# Side-chain swaps in a nanobody against a VOC domain-containing protein

The target is a VOC domain-containing protein from Chloroflexota, possibly one domain of it: MPVLGISYVAVWSKNLAANRHVFANVLELPISYEDENIVVFETDGAQLVLQRATGADEHLDGTIQFGFHVTELEEVTRALIEAGQTIELDREELGMKQRVTVLRLSSGQSVEFIGE

The starting binder is a nanobody, numbered sequentially along its chain: QVQLQESGGGLVQAGGSLRLSCAASGNINSNIVMGWYRQAPGKEREFVAGILRDDPSYADSVKGRFTISRDNAKNTVYLQMNSLKPEDTAVYYCAAADLIIKKTYWGQGTQVTVSS

A model of the two together, with the target as the first chain:
């Protein structure tokens, strides 16, 4: 089975600091990465991501993005294409071989598939 | 927030072997691809091998000759290079690509020279 589970859930918010306080200080989730626009928390099996919704991304405020970890990314991608789904491939070099397929839902939201 | 230190480069005769190591500091999570790129003089940097979780991937030019592995306890990635050819001569860079925050971290590189 190529889909292993949820890899991450990202919450977009204009007020990153308030959300950070809840998860980092009140709930005491451990932070694995942080800069002024993003905070990543480790949880069992998946990462919780807080992203600042400013500038070009302001319209994302209050939305959630998520992705799956997969073992056979090319197989998942082909299956989605064969099912008539709208797919975006990251064709840019990310420092490594491309490992992300983006499914665009009819609502306009994206779901990522991350794998080999 | 990730720092990378390569070691293990050097001079070797064609047909020989080398093992490169890349020690990572900072938080390495399950959504970080670790791997190797190389750059020969006058050429663009090219992908060699990468590993996401325990799933390796290789450039066609090195398949069957190179093996990537990782030791999660030591936060270290290895590249075992067998049957080396003069065409493998390059600076080898360790890279860590965080697929969630879309950020790539690079090491300073280690020279591999394969003499005929």
């Amino acid at each position: 089975m190529p889909v292993l589970g949820i890899s991450y859930v990202a919450v977009w918010s204009k007020n990153l600091a308030a959300n950070r306080h809840v998860f980092a200080n009140v709930l005491e989730l451990p932070i694995s990465y942080e800069d002024e626009n993003i905070v990543v928390f480790e949880t069992d099996g998946a990462q919780l991501v807080l992203q600042r919704a400013t500038g070009a991304d302001e319209h994302l405020d209050g939305t959630i993005q998520f992705g799956f970890h997969v073992t056979e990314l090319e197989e998942v991608t082909r299956a989605l294409i064969e099912a008539g789904q709208t797919i975006e491939l990251d064709r840019e070099e990310l420092g490594m071989k491309q490992r992300v397929t983006v499914l665009r839902l009819s609502s306009g939201q994206s779901v990522e598939f991350i794998g080999e | 927030q990730v720092q990378l230190q390569e070691s293990g480069g050097g001079l070797v005769q064609a047909g020989g072997s080398l093992r490169l190591s890349c020690a990572a500091s900072g938080n390495i999570n399950s959504n970080i691809v670790m791997g190797w790129y190389r750059q020969a003089p006058g050429k663009e940097r090219e992908f060699v091998a990468g590993i996401l979780r325990d799933d390796p991937s290789y450039a066609d030019s090195v398949k069957g000759r190179f093996t990537i592995s990782r030791d999660n306890a030591k936060n270290t990635v290895y590249l075992q290079m067998n049957s080396l050819k003069p065409e493998d001569t390059a600076v080898y860079y360790c890279a860590a690509a965080d697929l969630i925050i879309k950020k790539t971290y690079w090491g300073q590189g280690t020279q591999v020279t394969v003499s005929s």

Every structure and binding effect described here is a computed prediction, and none has been measured.

1. What happens when the starting design, our first baseline, takes L to N at position 52 in CDR2 and K to N at position 102 in CDR3? The mutant is a poorer predicted binder. In the baseline, L52 rests against the target's G115, and K102 just grazes the target's V100 and E112. The mutant cannot be placed reliably on the target, so there are no new contacts to compare. Losing a hydrophobic side chain or a positive charge could each be responsible. Neither swap is kept.

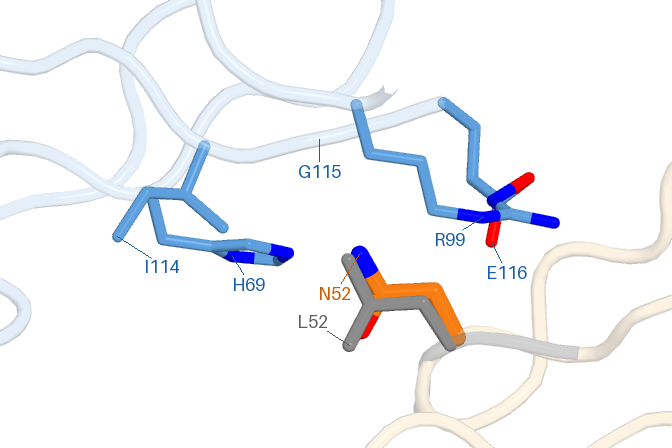
L to N at binder position 52, with the mutant laid onto the earlier pose near target H69, G115 and E116; old side chains are gray, new ones orange and target residues blue. Here and below, any dashes link polar atoms that lie close in one sampled model; the text follows the consensus of the predictions, so the two can differ.

2. How does the binder fare with N to W at position 27 in CDR1 and I to Y at position 101 in CDR3? It comes out behind in the prediction. N27 lies against the target's S32 and hydrogen-bonds to its backbone, while I101 nestles against the target's Y33 and I38. With both replaced by aromatic residues, no dependable binding arrangement emerges. One or both rings may be too bulky for this strand surface. The starting design remains the baseline.

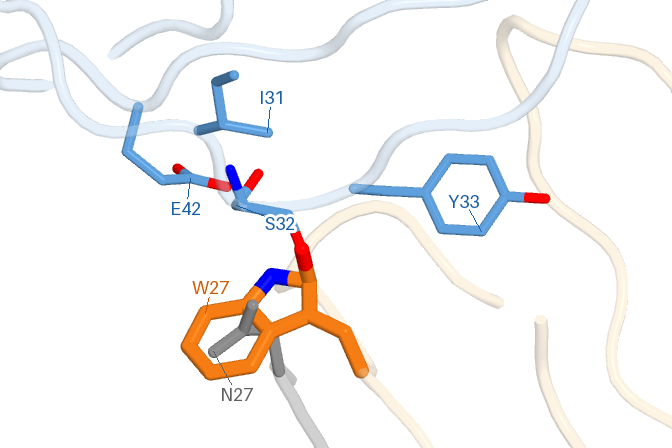
N to W at binder position 27, with target S32, Y33 and E42.

3. What follows from two conservative swaps in CDR3, I to V at position 100 and K to R at position 102? The predicted effect is strongly positive. V100 keeps the contact that isoleucine made with the target's Y8. Where lysine only brushed the surface, R102 lies against the target's L94 and forms a salt bridge with its E112. The pose shifts too: binder N29 now hydrogen-bonds to target Q47, binder N31 bonds to the backbone of target S7, and binder L52 meets target H69, while binder D55 leaves target E116. Arginine's long reach and broad charged tip plausibly suit a site with a hydrophobic and an acidic residue together, although this pair cannot divide the credit. Both swaps enter the baseline.

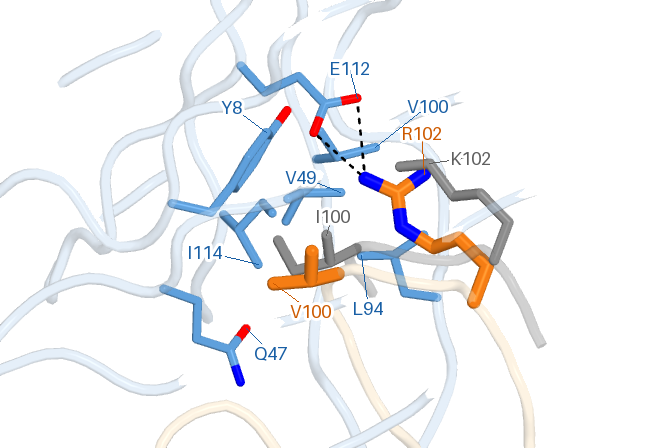
K to R at binder position 102 and I to V at position 100, with target Y8, L94 and E112.

4. What does S to Y at position 57 in CDR2 do? It is predicted to be tolerated, with about the same result as the baseline. S57 hydrogen-bonds to the target's E116. Tyrosine instead bonds to the target's Q98 and the backbone of its M96, and leans on its Q98 and E116. The new contacts may simply offset the lost bond, a reminder that touching more of the target need not improve a design. Serine stays.

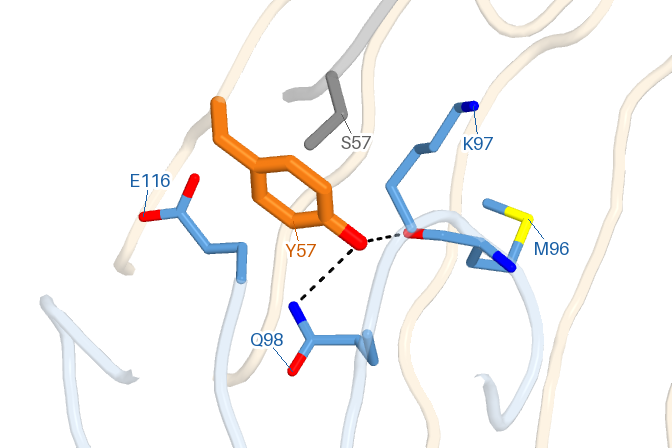
S to Y at binder position 57, with target M96, Q98 and E116.

5. What is the effect of R to K at position 102 together with K to F at position 103, both in CDR3? The mutant falls far behind in the prediction. It adopts a different pose, in which K102 sits against the target's R91, having given up arginine's contact with target L94 and salt bridge to target E112. F103 touches the target's Y33, as lysine did, and adds its V40. Positive charge alone at position 102 may not be enough, though the phenylalanine could also have driven the rearrangement. The baseline stands.

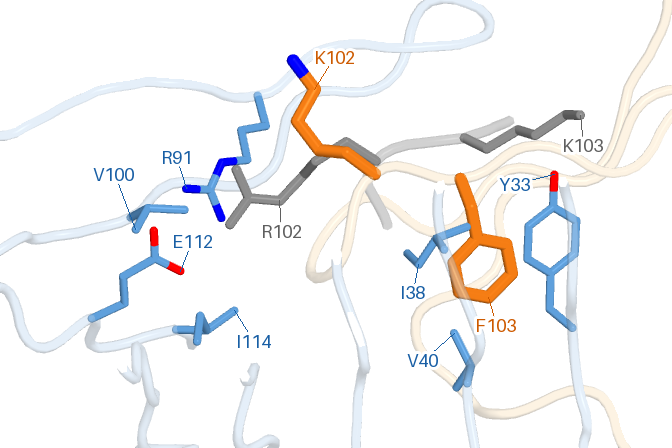
R to K at binder position 102 and K to F at position 103, with target Y33, V40, R91 and E112.

6. Does D to T at position 55 in CDR2 change anything? The prediction is essentially unchanged. D55 has no consistent contact with the target in this baseline, and threonine only skims the target's E116. Removing a negative charge near a glutamate might seem useful, but this position is probably too loosely engaged for it to matter. Aspartate is retained.

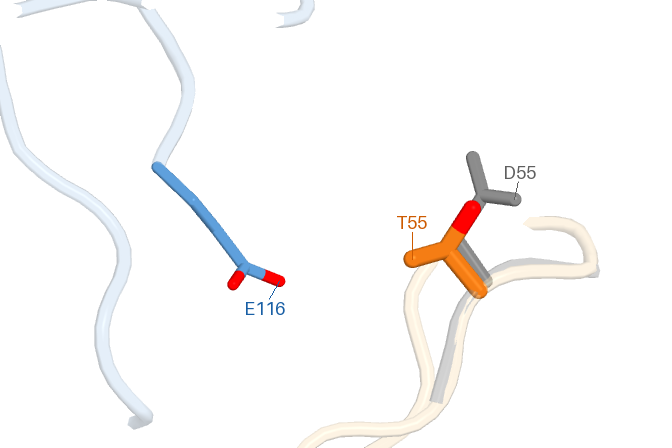
D to T at binder position 55, with target E116.

7. Where do L to G at position 99 and K to I at position 103, both in CDR3, leave the design? The pair is predicted to be severely damaging. L99 fits against the target's L94, Q98 and I114, and K103 lies along the target's Y33. The mutant has no trustworthy modelled position on the target. Glycine removes a side chain from a largely hydrophobic patch and can make a loop more flexible, which is a likely cause, though the isoleucine may contribute. Both swaps are dropped.

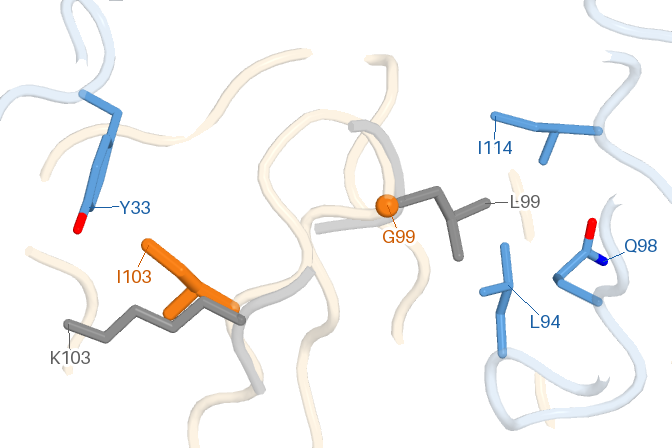
L to G at binder position 99 and K to I at position 103, with the mutant laid onto the earlier pose beside target Y33, L94, Q98 and I114.

8. What comes of N to L at position 27 in CDR1 with R to S at position 102 in CDR3? This is a much poorer predicted binder. L27 still touches the target's S32 and reaches its E42, but cannot make asparagine's hydrogen bond to the S32 backbone. S102 has no lasting target contact, so the hold on the target's L94 and E112 is gone. New hydrogen bonds from binder N29 to target E42 and binder N31 to target H69 do not make up the difference. Serine is probably too short to do arginine's job, though the two swaps share the result. The baseline is unchanged.

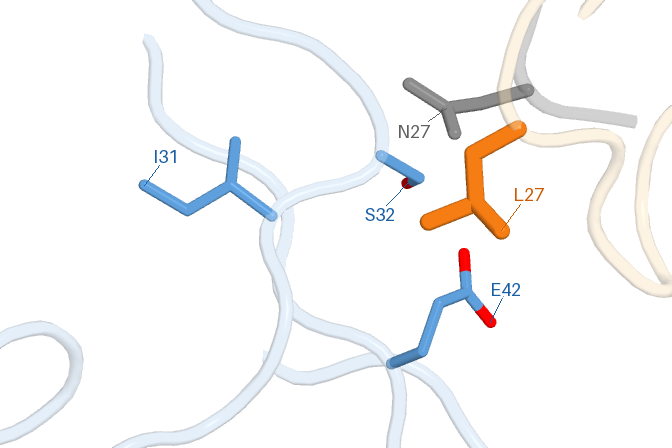
N to L at binder position 27, with target I31, S32 and E42.

9. How does A to L at position 97 in CDR3 turn out? It is predicted to be advantageous. Alanine makes only glancing contact with the target's M96, whereas leucine settles against the target's L94, G95 and M96, where a strand runs into a loop. Elsewhere, binder N29 gains a hydrogen bond to target E42. As the only swap, leucine earns the credit, probably because it fills hydrophobic space that alanine left open. L97 joins V100 and R102 in the baseline.

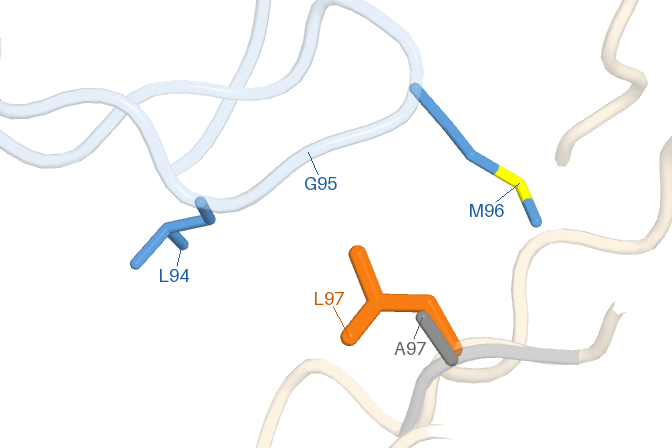
A to L at binder position 97, with target L94, G95 and M96.

10. What about N to G at position 27 in CDR1 and L to F at position 97 in CDR3? Together they are expected to hurt binding. Glycine keeps only a trace of asparagine's contact with the target's S32. F97 covers the same target residues as leucine and adds Q98, but binder L99 loses target L94, and binder Q1 loses its hydrogen bond to the backbone of target E34. The ring may crowd its neighbor in CDR3, or the glycine may loosen that side of the interface. Neither is carried forward.

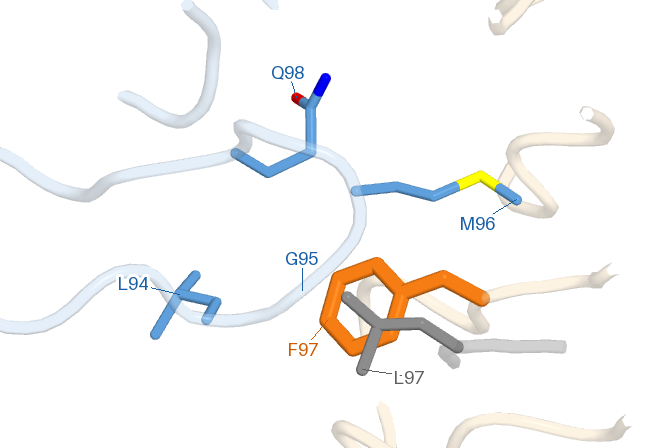
L to F at binder position 97, with target L94, G95, M96 and Q98.

11. What results from R to H at position 53 and S to D at position 57, both in CDR2? The predicted effect is negative. Position 53 trades its contact with the target's H69 for a hydrogen bond to the target's E116. Position 57 gives up its own bond to E116, and instead lies against the target's K97 and bonds to its backbone. The pose shifts, and despite new contacts from binder Q1, N31 and F47, binder N29 loses target E42 and N31 loses its bond to the backbone of target S7. Aspartate may be pushed away by the like-charged E116, but its role is not isolated. The baseline holds.

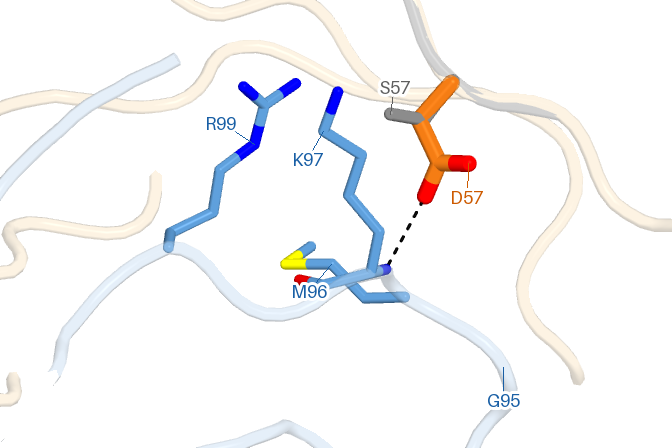
S to D at binder position 57, with the old binder laid onto the new pose near target G95, M96 and K97.

12. What does R to L at position 102 in CDR3 do by itself? The mutant comes out far behind in the prediction. Arginine both contacts the target's L94 and pairs with its E112, and with leucine there, the binder finds no convincing placement. Leucine could in principle offer hydrophobic contact, but it is shorter and cannot form a salt bridge. This single swap shows that the modelled complex depends on position 102, probably on arginine's combination of reach and charge. R102 stays.

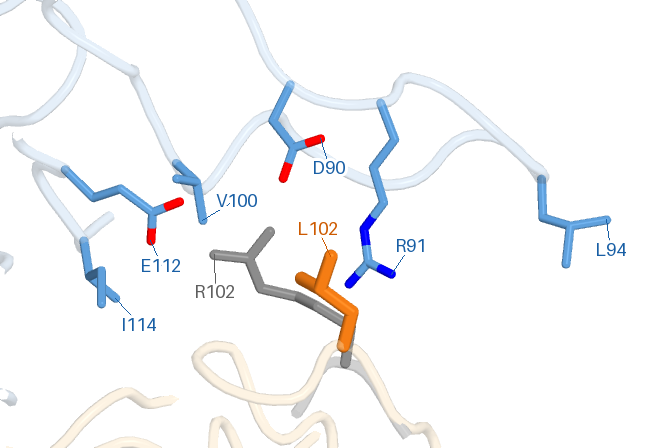
R to L at binder position 102, with target L94, V100, E112 and I114.

13. How do R to Y at position 53 in CDR2 and Y to F at position 105 in CDR3 play out? They give a poorer predicted binder. Y53 keeps arginine's contact with the target's H69, adds a hydrogen bond to it and reaches target E116. F105 sits against the target's Y33, which tyrosine only grazed, and binder K103 gains contact with that residue and a salt bridge to target D35. However, binder N31 loses its packing against target Q47, binder V33 leaves target Q98, and binder Y37 loses its bond to the backbone of target M96. These distant losses may outweigh the local gains, but the contacts alone do not settle it. Both swaps are discarded.

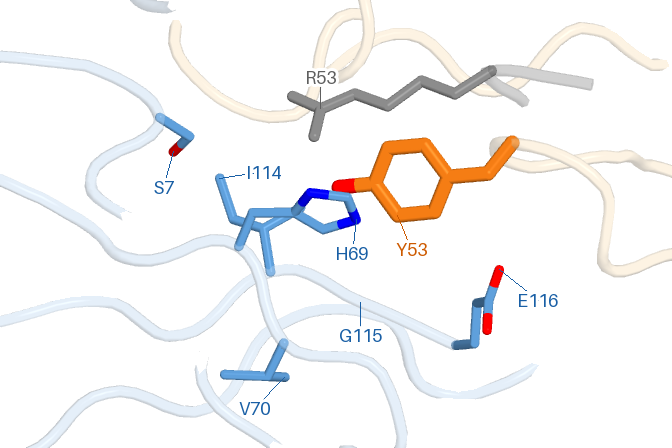
R to Y at binder position 53, with target H69 and E116.

14. What happens with L to P at position 52 in CDR2 and Y to L at position 105 in CDR3? The pair is expected to hurt binding badly. In the baseline, L52 only skims the target's H69 and Q98, and Y105 its Y33, yet the mutant yields no reliable complex. Such light contacts do not explain the result. Proline restricts the backbone, and either old residue may help support the binder's own loops. The baseline is kept.

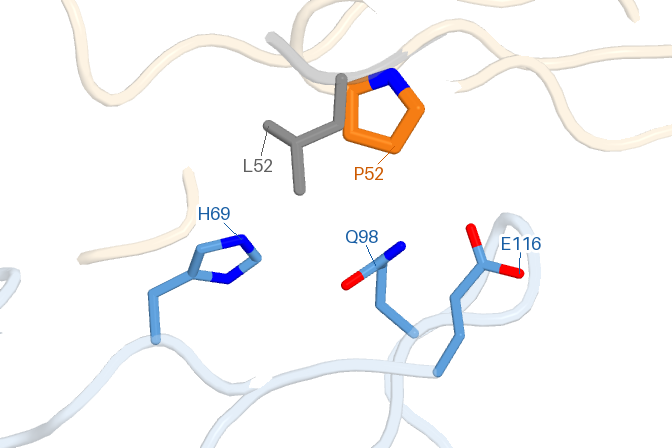
L to P at binder position 52, with the mutant laid onto the earlier pose near target H69, Q98 and E116.

15. What is the effect of Y to E at position 58 in CDR2? It comes out about level in the prediction. Both residues hydrogen-bond to the target's K97 through their own backbone. That bond does not use the side chain, which probably explains why an acid can stand in for an aromatic ring. Tyrosine remains.

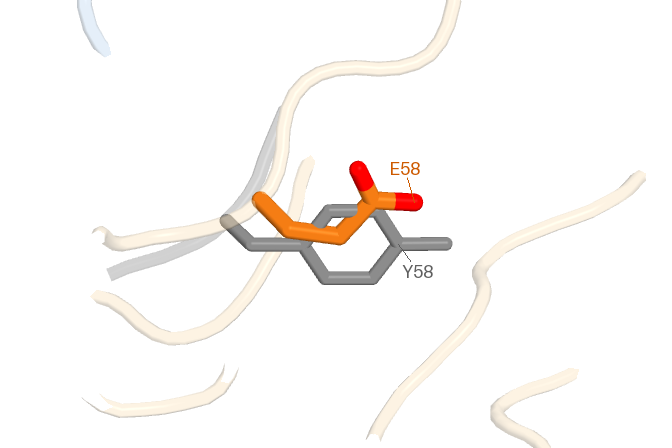
Y to E at binder position 58, with no target residue close enough to be drawn.

16. How does the design respond to V to A at position 33 in CDR1 and L to A at position 97 in CDR3? The predicted effect is strongly negative. A33 keeps valine's contact with the target's M96 but loses its Q98. A97 gives up the target's L94 and G95 and scarcely reaches its M96, and binder Y58 loses its backbone bond to target K97. Both swaps strip hydrophobic bulk from the same target loop. Undoing the earlier gain at position 97 probably explains part of the drop, while the share of position 33 is unknown. Neither is kept.

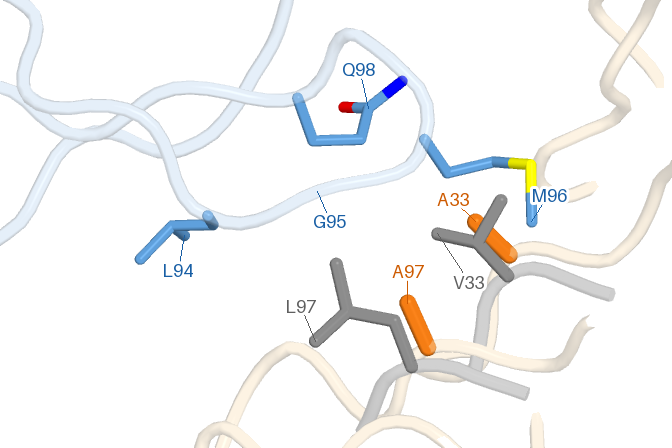
L to A at binder position 97 and V to A at position 33, with target L94, G95, M96 and Q98.

The best design overall is the baseline from mutant 9, a far better predicted binder than the start, with a confidently modelled interface. It carries A to L at position 97, I to V at position 100 and K to R at position 102: QVQLQESGGGLVQAGGSLRLSCAASGNINSNIVMGWYRQAPGKEREFVAGILRDDPSYADSVKGRFTISRDNAKNTVYLQMNSLKPEDTAVYYCAALDLVIRKTYWGQGTQVTVSS

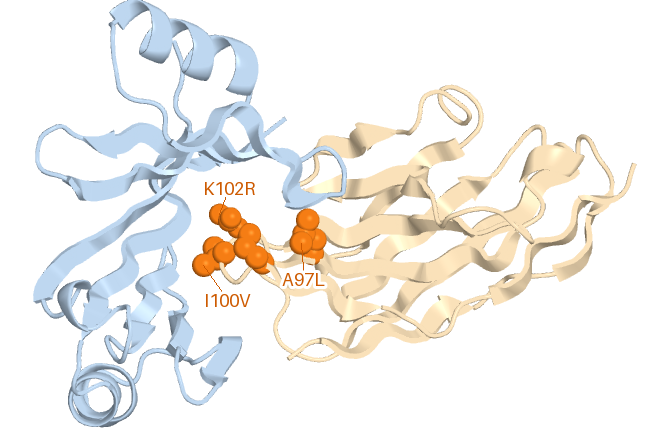
The whole final complex, with the target pale blue, the binder pale orange and the side chains that differ from the start as orange spheres.

What does this target want from a binder? The predictions favor a CDR3 with arginine at position 102, against the target's L94 and paired with its E112, and leucine at position 97, covering the target's L94, G95 and M96. These choices have the most direct support. Around them, the best model uses aliphatic side chains: binder L99 against target L94, Q98 and I114, V100 against target Y8, I101 against target Y33, and V33 against target M96 and Q98.

Binder framework residues Y37 and F47 also meet the target's M96 loop, though neither was varied. Polar contacts complete the modelled interface, with binder N29 and N31 both bonding to target Q47, N29 also to target E42, N31 to the backbone of target S7, and binder S57 to target E116. The swaps tried singly at binder positions 55, 57 and 58 make little predicted difference.

The predictions argue against giving up R102 or shrinking the hydrophobic side chains that face the target from L94 to Q98. They also give reason for caution in changing binder N27, L52, R53, K103 or Y105, or putting an aromatic ring at position 97 or 101, although those changes were tried only in pairs. They favor added bulk where it fills open space and leaves the rest of the interface in place.